# Designing a nanobody against an acyl-CoA thioesterase: a residue-by-residue notebook

## The chemical problem

This site asked a binder to cover exposed aromatic rings while also answering charges of both signs a few residues away. The target was an acyl-CoA thioesterase from a Bdellovibrionales bacterium, a kind of enzyme that splits acyl-CoA into a free fatty acid and coenzyme A. Every structure and every binding outcome below was computed from modeled complexes; none was measured.

Target sequence: MAQTYTEPYQVFLDDIDYWGVVSHHKWIAIFERLRTKAFAEPFKELLGAGFGLVVAGLTVSYKKPGIFNQKLTVEITPQSVGRASFEVKQVARDEKGEVLVEANVHLVYVDRAGRPVKVPDDARKRFLE

The binder was a nanobody, numbered here sequentially along the chain shown.

Starting nanobody sequence: QVQLQESGGGLVQPGGSLRLSCIASGRISSIYPMGWFRQVPGKERTFVSGIWPVNDYTYYVNSVKGRFTISRDRAKNTVYLQMNSLKPEDTAVYYCAARMRDTDKDYWGQGTQVTVSS

In silico complex, binder last:
């Protein structure tokens, strides 16, 4: 199984909606930031010259709310690599390791015109290593 | 659509208790979360307590922690707010609320008055 990338995250006041919890869309932004950090250096050459990864599908399960000032661990784990795509799982956990939110993200590798293109073999190996 | 109906408000002395109820009907399978808000005349409605439908996880604004308890009866589609050790500053109209997870729309009850006074 490929290596999990993990960072601490502390829930900020601006993450909180008027229900007193992290807004559901804030989790998507938190996970997007984590993907950017996780992929920045290992896949730098893959993402140059107008090539990129776009989210083509996202499923999210909200199991527990995030509350103000809560200290979390946010994770991204490679799952699989298709011809032109990557699958990752992202999880937010509390200090006891219990899951708050988890997501499955379908990413498509695209060229400058936004067309799906084959994931290079070296990038495929690096993702799965 | 979701309809919410509160009950259980009233007049109580400081240190007393009340139990609010909120019955939900309609498209309730999409609710995520449910909770209680309160409003003092001339001020904005503020959050009191919520319950997460997946696992009944509960959460509270700091000023009511330890005094108020939110719970739910899934069979009756009812959410309760047990309010103990009531203080005059708890005097407000209490609203039941529900958020629809697929549309992010909030639905509100009509409100029930809670008055804490000597």
């Amino acid at each position: 199984m490929a290596q999990t990338y993990t960072e601490p995250y502390q829930v900020f006041l601006d993450d909180i909606d008027y229900w007193g919890v992290v807004s559901h869309h804030k989790w998507i932004a938190i996970f997007e930031r984590l993907r950017t950090k996780a992929f920045a250096e290992p896949f730098k050459e893959l993402l140059g010259a107008g090539f990129g990864l776009v989210v083509a599908g996202l499923t999210v399960s909200y199991k527990k709310p995030g509350i103000f000032n809560q200290k979390l661990t946010v994770e991204i784990t490679p799952q699989s690599v298709g011809r032109a795509s990557f699958e990752v799982k992202q999880v937010a956990r509390d200090e006891k390791g219990e899951v708050l939110v988890e997501a499955n993200v379908h990413l498509v590798y695209v060229d400058r015109a936004g067309r799906p293109v084959k994931v290079p073999d070296d990038a495929r190996k690096r993702f799965l290593e | 659509q979701v309809q919410l109906q509160e009950s259980g408000g009233g007049l109580v002395q400081p240190g007393g208790s009340l139990r609010l109820s909120c019955i939900a009907s309609g498209r309730i399978s999409s609710i995520y979360p449910m909770g209680w808000f309160r409003q003092v005349p001339g001020k904005e409605r503020t959050f009191v307590s919520g319950i997460w439908p997946v696992n009944d996880y509960t959460y509270y604004v700091n000023s009511v922690k330890g005094r108020f308890t939110i719970s739910r009866d899934r069979a009756k589609n009812t959410v309760y707010l047990q309010m103990n050790s009531l203080k005059p500053e708890d005097t407000a109209v209490y609203y039941c609320a529900a958020r629809m997870r697929d549309t992010d729309k909030d639905y509100w009850g009509q409100g029930t008055q809670v008055t804490v006074s000597s």

On the target, Tyr18 and Trp19 offered aromatic surface beside the acidic Asp17. Val21 and Pro65 added small nonpolar patches, Tyr62 another ring, Lys63 and Lys64 positive charge, and His24 and His25 polar rings.

In the starting model, the binder's CDR1 residue Pro33 packed on Trp19, as did framework residues Phe37 and Phe47. Tyr32 and Trp52 hydrogen-bonded to the backbone of Tyr62. In CDR3, Arg99 formed a salt bridge with Asp17, while Asp106 hydrogen-bonded to Tyr18 and Trp19.

## Asn55→Ile and Tyr57→Leu

Two CDR2 changes were made together, Asn55→Ile and Tyr57→Leu. The mutant ranked lower than the parent sequence, which was kept. In the parent, the Asn55 side chain hydrogen-bonded to the backbone of target Lys63, and Tyr57 packed on Pro65. The mutant's interface could not be modeled reliably, so its new contacts are unknown. A likely factor is that isoleucine cannot make a side-chain hydrogen bond, though the two changes were not separated.

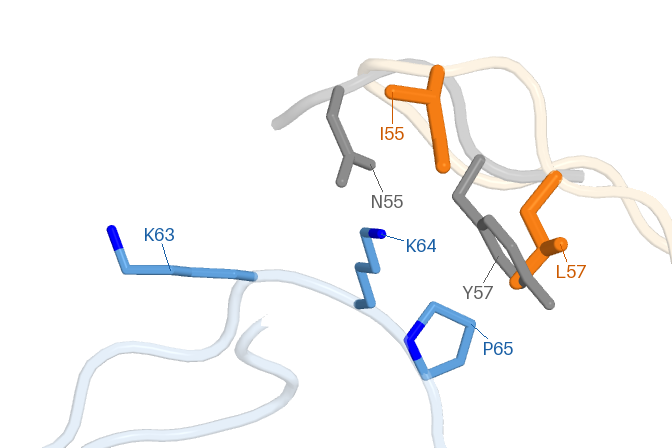
Close-up of Tyr57→Leu and Asn55→Ile near target Lys63, Lys64 and Pro65, with the old side chains in gray, the new ones in orange and the target in blue. Here and below, any dashes link polar atoms that lie close in one sampled model; the discussion ignores those that don't recur across predictions.

## Ala97→Leu and Arg99→Trp

Both changes, Ala97→Leu and Arg99→Trp, fell in CDR3. The predicted effect was negative, and the parent sequence stayed in place. Ala97 had packed on Trp19; Arg99 had packed there too while pairing with Asp17. No trustworthy arrangement emerged for the mutant. Tryptophan is aromatic but uncharged, so it probably could not replace the salt bridge; what the larger side chain at 97 did remains unresolved.

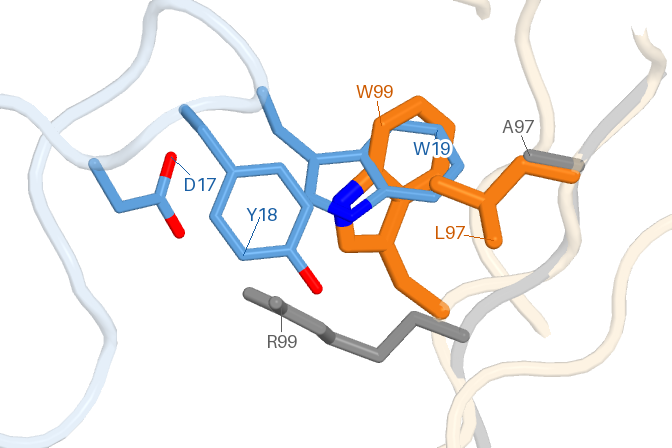
Close-up of Arg99→Trp and Ala97→Leu, laid onto the earlier design's pose, with target Asp17, Tyr18 and Trp19.

## Met100→Asn and Asp104→Glu

This mutant combined Met100→Asn with Asp104→Glu, both in CDR3. It ranked about level with the parent sequence, and neither change was carried forward. Residue 100 had no lasting target contact before or after. Asp104 had hydrogen-bonded to His24; Glu104 kept that bond and also packed against the histidine. Elsewhere, Pro33 lost its packing on Trp19. The near-tie may reflect the acid group that aspartate and glutamate share.

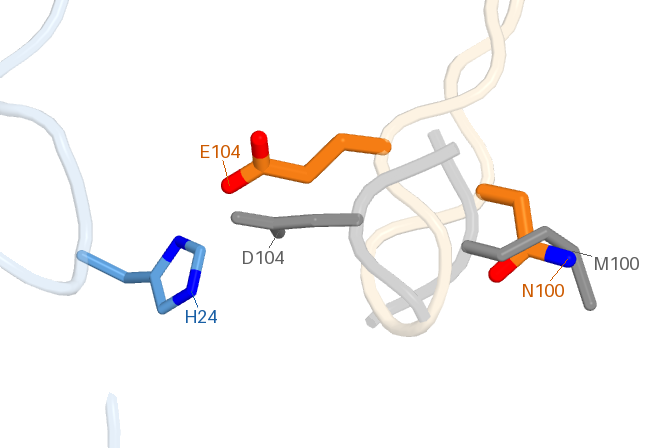
Close-up of Asp104→Glu and Met100→Asn near target His24.

## Trp52→Thr, Tyr57→His, Arg99→Lys and Asp106→Pro

Four changes were combined: Trp52→Thr and Tyr57→His in CDR2, Arg99→Lys and Asp106→Pro in CDR3. Together they ranked lower, so the parent sequence was retained. Trp52 had hydrogen-bonded to the backbone of Tyr62 and packed on Lys64 and Pro65, with Tyr57 also on Pro65. Arg99 had paired with Asp17, and Asp106 had bonded to Tyr18 and Trp19. The model did not settle on a binding arrangement for the mutant. Threonine's lack of an aromatic ring and proline's lack of an acid group are plausible causes. Lysine preserves arginine's charge, so charge loss cannot explain any harm at 99.

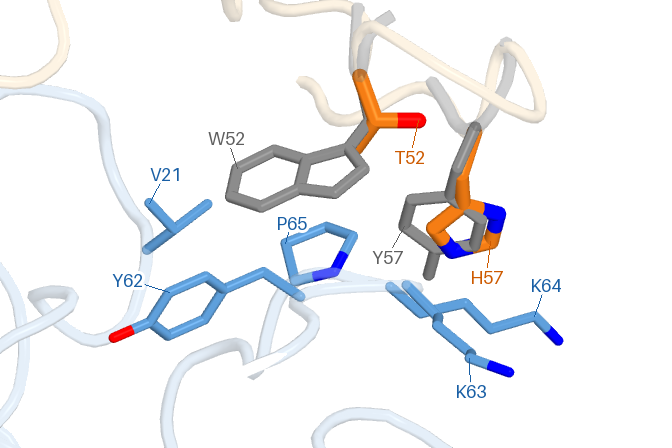
Close-up of Trp52→Thr and Tyr57→His, laid onto the earlier design's pose, with target Val21, Tyr62, Lys63, Lys64 and Pro65.

## Pro33→Asn, Gly35→Arg, Asn55→Ile and Tyr59→Ser

The next mutant carried Pro33→Asn and Gly35→Arg in CDR1, with Asn55→Ile and Tyr59→Ser in CDR2. It, too, ranked below the parent sequence and was set aside. Pro33 had packed on Trp19, which Gly35 only grazed; Asn55 had bonded to the backbone of Lys63, and Tyr59 had packed on Val21 and Pro65. The mutant's contacts could not be predicted with confidence. Serine is small and polar, so it probably covered those nonpolar residues poorly, but the four effects cannot be told apart.

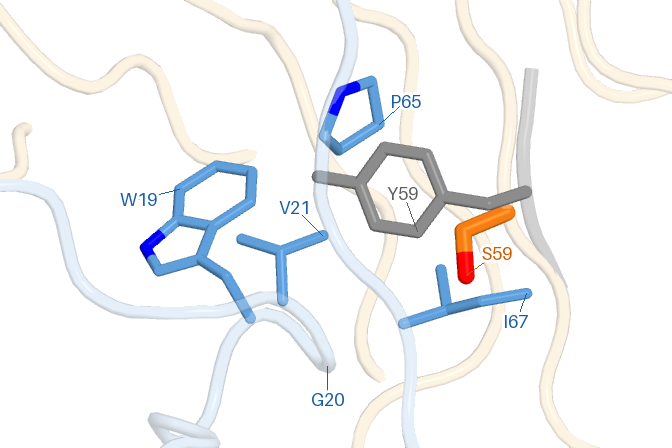
Close-up of Tyr59→Ser, laid onto the earlier design's pose, with target Trp19, Gly20, Val21, Pro65 and Ile67.

## Ser30→Gly and Asp104→Glu

Here Ser30→Gly in CDR1 accompanied Asp104→Glu in CDR3. The predicted effect was neutral, and the parent sequence did not change. Residue 30 had no lasting target contact in either form. Glu104 again kept the hydrogen bond to His24 and packed on it, consistent with the two acids being largely interchangeable here.

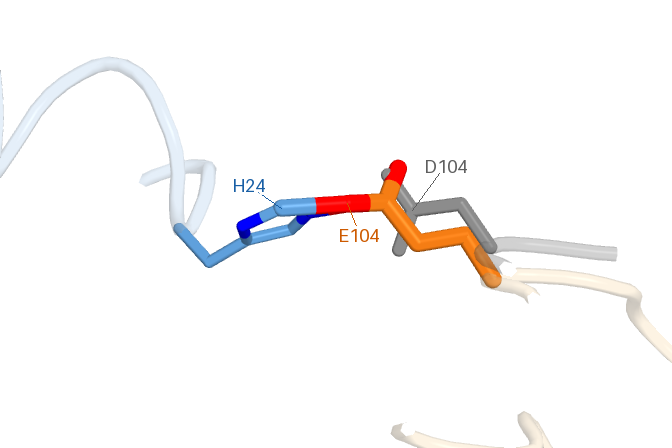
Close-up of Asp104→Glu near target His24.

## Val54→Thr, Ala98→Ile, Arg99→Asn and Asp106→Gln

This mutant joined Val54→Thr in CDR2 to three CDR3 changes: Ala98→Ile, Arg99→Asn and Asp106→Gln. Its rank was lower, and none of the four was kept. Val54 and Ala98 had made only slight contacts, with Tyr62 and Trp19 respectively. Arg99 and Asp106 had done more, the first pairing with Asp17, the second bonding to Tyr18 and Trp19. No dependable interface was predicted afterward. Asparagine and glutamine are polar but neutral, so the loss of two charges may have mattered.

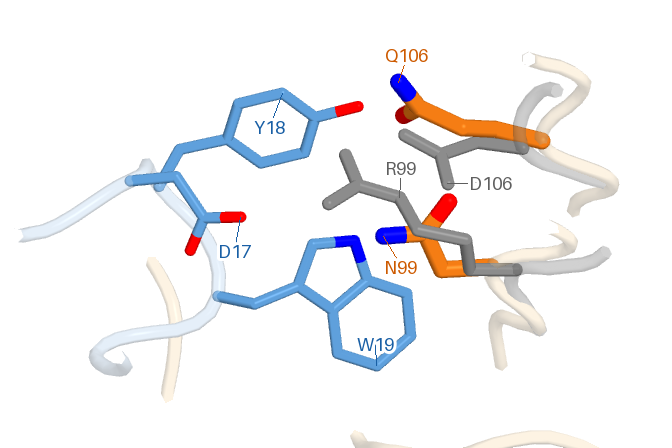
Close-up of Arg99→Asn and Asp106→Gln, laid onto the earlier design's pose, with target Asp17, Tyr18 and Trp19.

## Pro33→Leu, Trp52→Tyr, Ala98→Gly and Met100→Asp

Four changes spanned all three loops: Pro33→Leu in CDR1, Trp52→Tyr in CDR2, and Ala98→Gly with Met100→Asp in CDR3. The mutant ranked far higher, and all four changes entered the new parent sequence. Leu33 packed on Trp19, as Pro33 had. Tyr52 gave up tryptophan's hydrogen bond to the Tyr62 backbone but packed on Tyr62, Lys63, Lys64 and Pro65. Gly98 still grazed Trp19, and Asp100 lightly touched His24.

Other residues shifted as well. Tyr32 now packed on His24, Val54 packed on Lys63, and the Tyr59 side chain hydrogen-bonded to the backbone of Trp19, while Asp106 lost its packing on Tyr18. Tyrosine's aromatic ring suits this mixed surface and may have helped, but the gain belongs to the set.

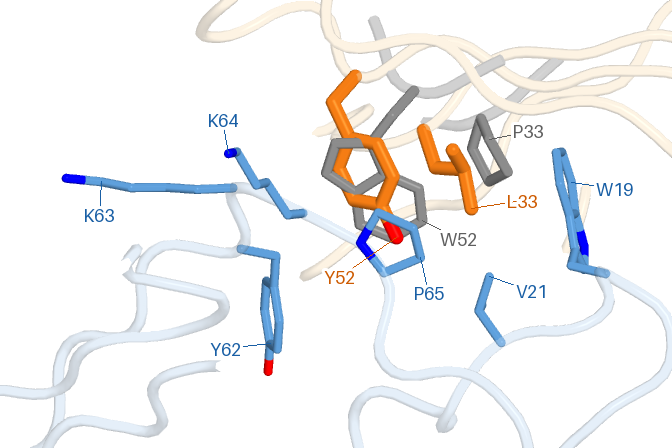
Close-up of Trp52→Tyr and Pro33→Leu with target Trp19, Val21, Tyr62, Lys63, Lys64 and Pro65.

## Tyr32→Trp and Leu33→Tyr

Neighboring CDR1 residues were altered together, Tyr32→Trp and Leu33→Tyr. The predicted effect was strongly negative, so the parent sequence was kept. Tyr32 had hydrogen-bonded to His24 and packed on His24 and Tyr62; Leu33 had packed on Trp19. The mutant yielded no reliable interface. Tryptophan lacks tyrosine's hydroxyl, and tyrosine is bulkier and more polar than leucine; either difference could have contributed.

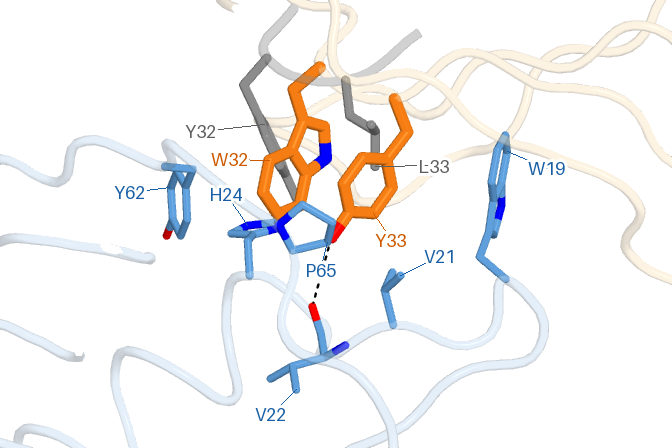
Close-up of Leu33→Tyr and Tyr32→Trp with target Trp19, Val21, Val22, His24, Tyr62 and Pro65.

## Tyr52→Arg and Asp104→Glu

Tyr52→Arg in CDR2 was paired with Asp104→Glu in CDR3. This mutant ranked far lower, leaving the parent sequence unchanged. Tyr52 had packed on Tyr62, Lys63, Lys64 and Pro65, whereas Asp104 now only grazed His24 and His25. The modeled position of the mutant was too uncertain to read. Arginine probably met repulsion from the two lysines. Glu104 had been neutral in the earlier parent, which makes Arg52 the likelier problem without proving it.

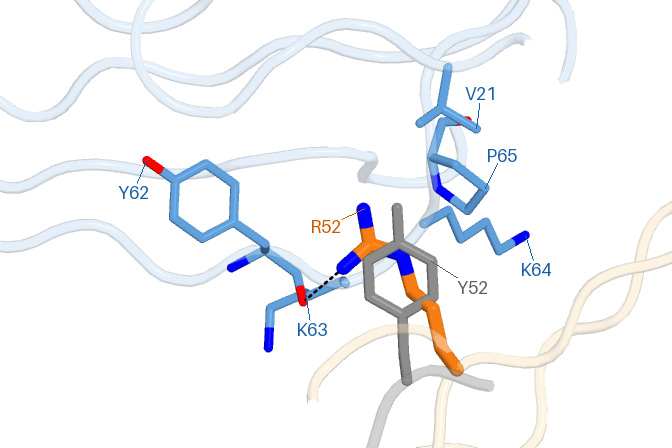
Close-up of Tyr52→Arg with target Val21, Tyr62, Lys63, Lys64 and Pro65.

## Pro53→Leu and Asp104→Glu

Asp104→Glu appeared again, this time beside Pro53→Leu in CDR2. The mutant ranked higher, and both changes joined the parent sequence. Residue 53 had no lasting target contact in either form, and Glu104 merely brushed His25. Asn55 gained packing on Lys63, and Arg99 gained packing on His24. These contacts do not show how the two changes produced the improvement.

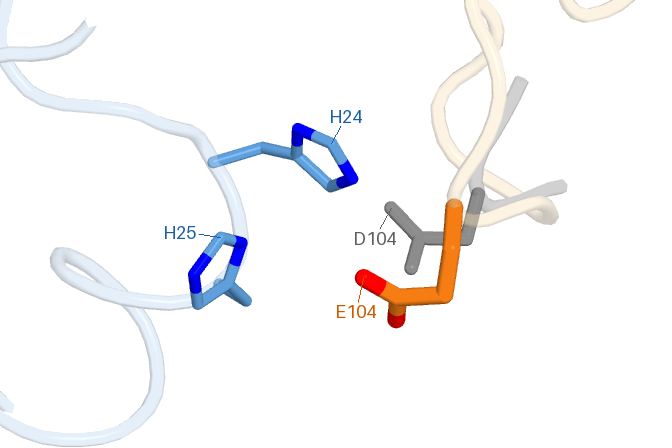
Close-up of Asp104→Glu near target His24 and His25.

## Val54→Ala, Tyr59→Asn, Gly98→Phe and Arg99→Ala

Val54→Ala and Tyr59→Asn in CDR2 were combined with Gly98→Phe and Arg99→Ala in CDR3. The result ranked far below the parent sequence, and nothing was carried forward. Val54 had packed on Lys63, and Tyr59 had packed on Val21 and bonded to the backbone of Trp19. Gly98 had grazed Trp19, while Arg99 had paired with Asp17 and packed on Trp19 and His24. The mutant's placement stayed unresolved. Alanine at 99 has neither the charge nor the reach of arginine, a probable part of the loss.

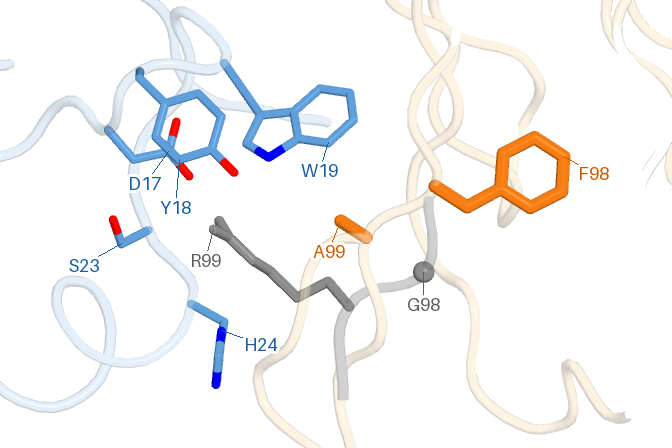
Close-up of Arg99→Ala and Gly98→Phe with target Asp17, Tyr18, Trp19, Ser23 and His24.

## Arg99→Ile and Asp100→His

Two adjacent CDR3 residues changed, Arg99→Ile and Asp100→His. The mutant ranked lower, and the parent sequence stood. Ile99 still packed on Trp19, but the salt bridge with Asp17 and the packing on His24 were gone. His100 lost the light touch Asp100 had made on His24, and Asp106 stopped packing on Trp19. An uncharged isoleucine cannot pair with Asp17, which probably accounts for some of the drop.

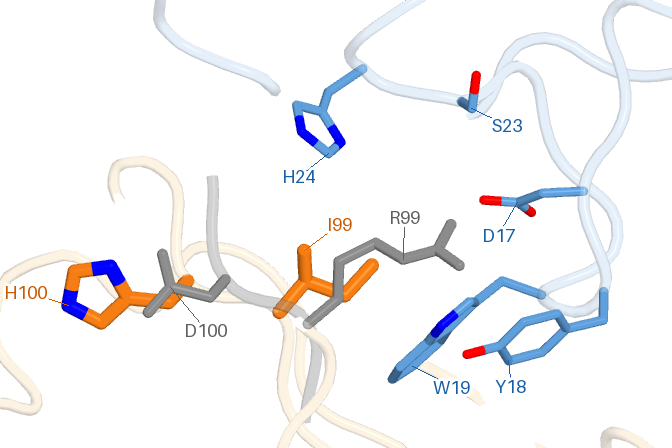
Close-up of Arg99→Ile and Asp100→His with target Asp17, Tyr18, Trp19, Ser23 and His24.

## Tyr52→Glu and Tyr59→Met

Both changes, Tyr52→Glu and Tyr59→Met, replaced CDR2 tyrosines. The predicted effect was strongly negative, and neither was retained. Glu52 packed only on Pro65, losing Tyr62 and both lysines. Met59 packed on Val21 and Ile67 but lost the hydrogen bond to the Trp19 backbone.

Some contacts were gained: the Arg101 backbone bonded to His24, and the Glu104 side chain bonded to the backbone of His24 and packed on that residue. Against this, Tyr32 lost packing on Tyr62, and Val54 and Asn55 lost theirs on Lys63. Glutamate's charge could in principle attract lysines, so the missing aromatic ring is the more plausible weakness at 52.

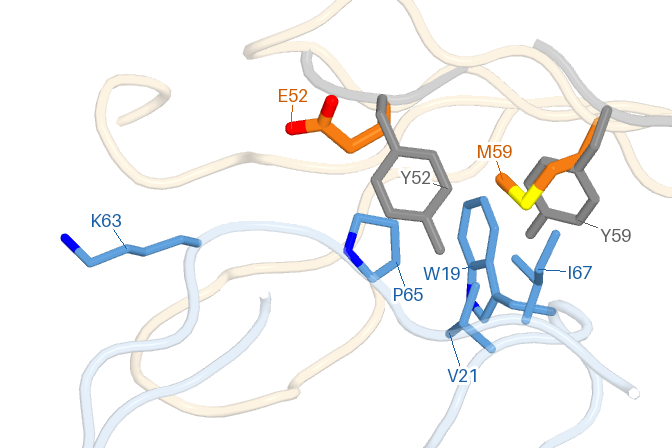
Close-up of Tyr52→Glu and Tyr59→Met, with the old binder laid onto the new pose, and target Trp19, Val21, Lys63, Pro65 and Ile67.

## Ile31→Thr and Arg101→Glu

Ile31→Thr in CDR1 was joined by Arg101→Glu in CDR3. The mutant ranked higher than the parent sequence, and both changes were adopted. Residue 31 had no lasting target contact before or after, and residue 101 packed on Tyr62 in both forms. The contacts therefore do not explain the gain. One possibility is that a negative charge at 101 suits a surface containing Lys63 and Lys64 better than a positive one.

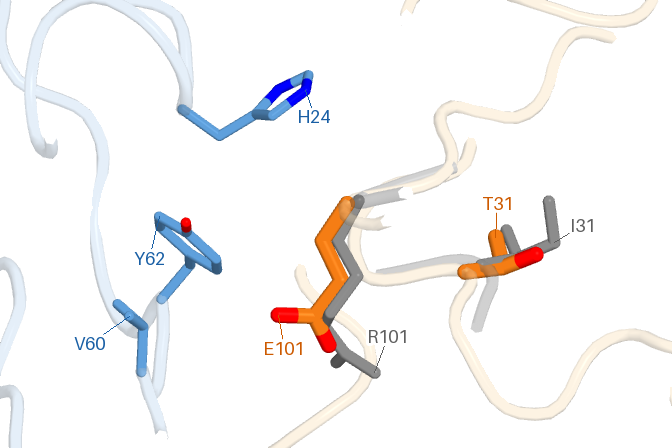
Close-up of Arg101→Glu and Ile31→Thr with target His24, Val60 and Tyr62.

## Ile28→Thr and Lys105→Gln

Ile28→Thr in CDR1 was tested with Lys105→Gln in CDR3. The mutant ranked about equal to the parent sequence, and neither change was kept. Neither position had a lasting target contact in either form, which fits the absence of a clear effect.

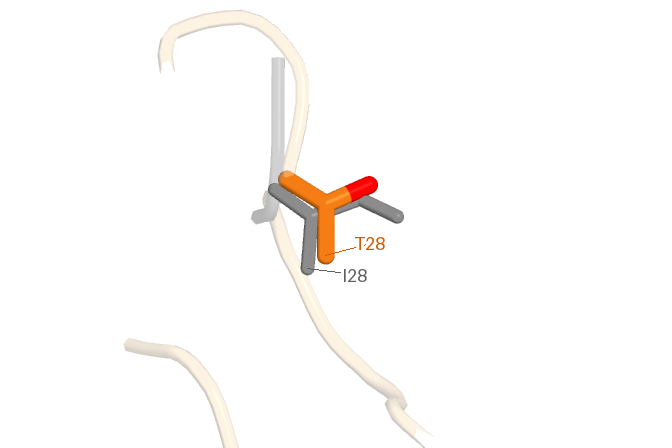
Close-up of Ile28→Thr, with no target residue close enough to be drawn.

## The final sequence

The overall best was the parent sequence carrying Ile31→Thr, Pro33→Leu, Trp52→Tyr, Pro53→Leu, Ala98→Gly, Met100→Asp, Arg101→Glu and Asp104→Glu. It ranked far higher than the starting nanobody, and its interface was predicted with confidence.

Final nanobody sequence: QVQLQESGGGLVQPGGSLRLSCIASGRISSTYLMGWFRQVPGKERTFVSGIYLVNDYTYYVNSVKGRFTISRDRAKNTVYLQMNSLKPEDTAVYYCAGRDEDTEKDYWGQGTQVTVSS

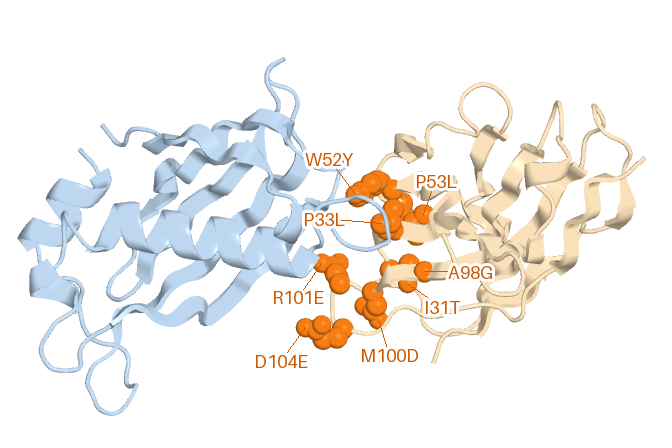
The whole final complex, with the target in pale blue, the binder in pale orange, and the side chains that differ from the start as orange spheres.

## What this target wants from a binder

The predictions favor a nonpolar CDR1 residue at 33 against target Trp19, supported by framework Phe37 and Phe47. Leucine was part of the largest gain; asparagine and tyrosine appeared only in lower-ranked mutants. Tyr32 is best kept for its contacts with His24 and Tyr62.

In CDR2, an aromatic side chain at 52 is favored beside Tyr62, the lysines and Pro65. Tyrosine came with the large gain, while threonine, arginine and glutamate all came with losses. Tyr57 and Tyr59 also look worth keeping, as does Asn55 for its bond to the Lys63 backbone.

In CDR3, Arg99 answers Asp17 and packs on Trp19. Tryptophan, lysine, asparagine, alanine and isoleucine all accompanied lower ranks there, so positive charge alone may not be enough. Asp106, which bonds to Tyr18 and Trp19, is also best left alone; proline and glutamine both came with losses. Position 104 accepts either acid, and glutamate at 101 appears compatible with Tyr62.

The predictions advise against placing positive charge at 52, removing the acid at 106, or adding bulk at 97 or 98. Because every mutant combined changes, these remain leads for single-change tests, not settled rules.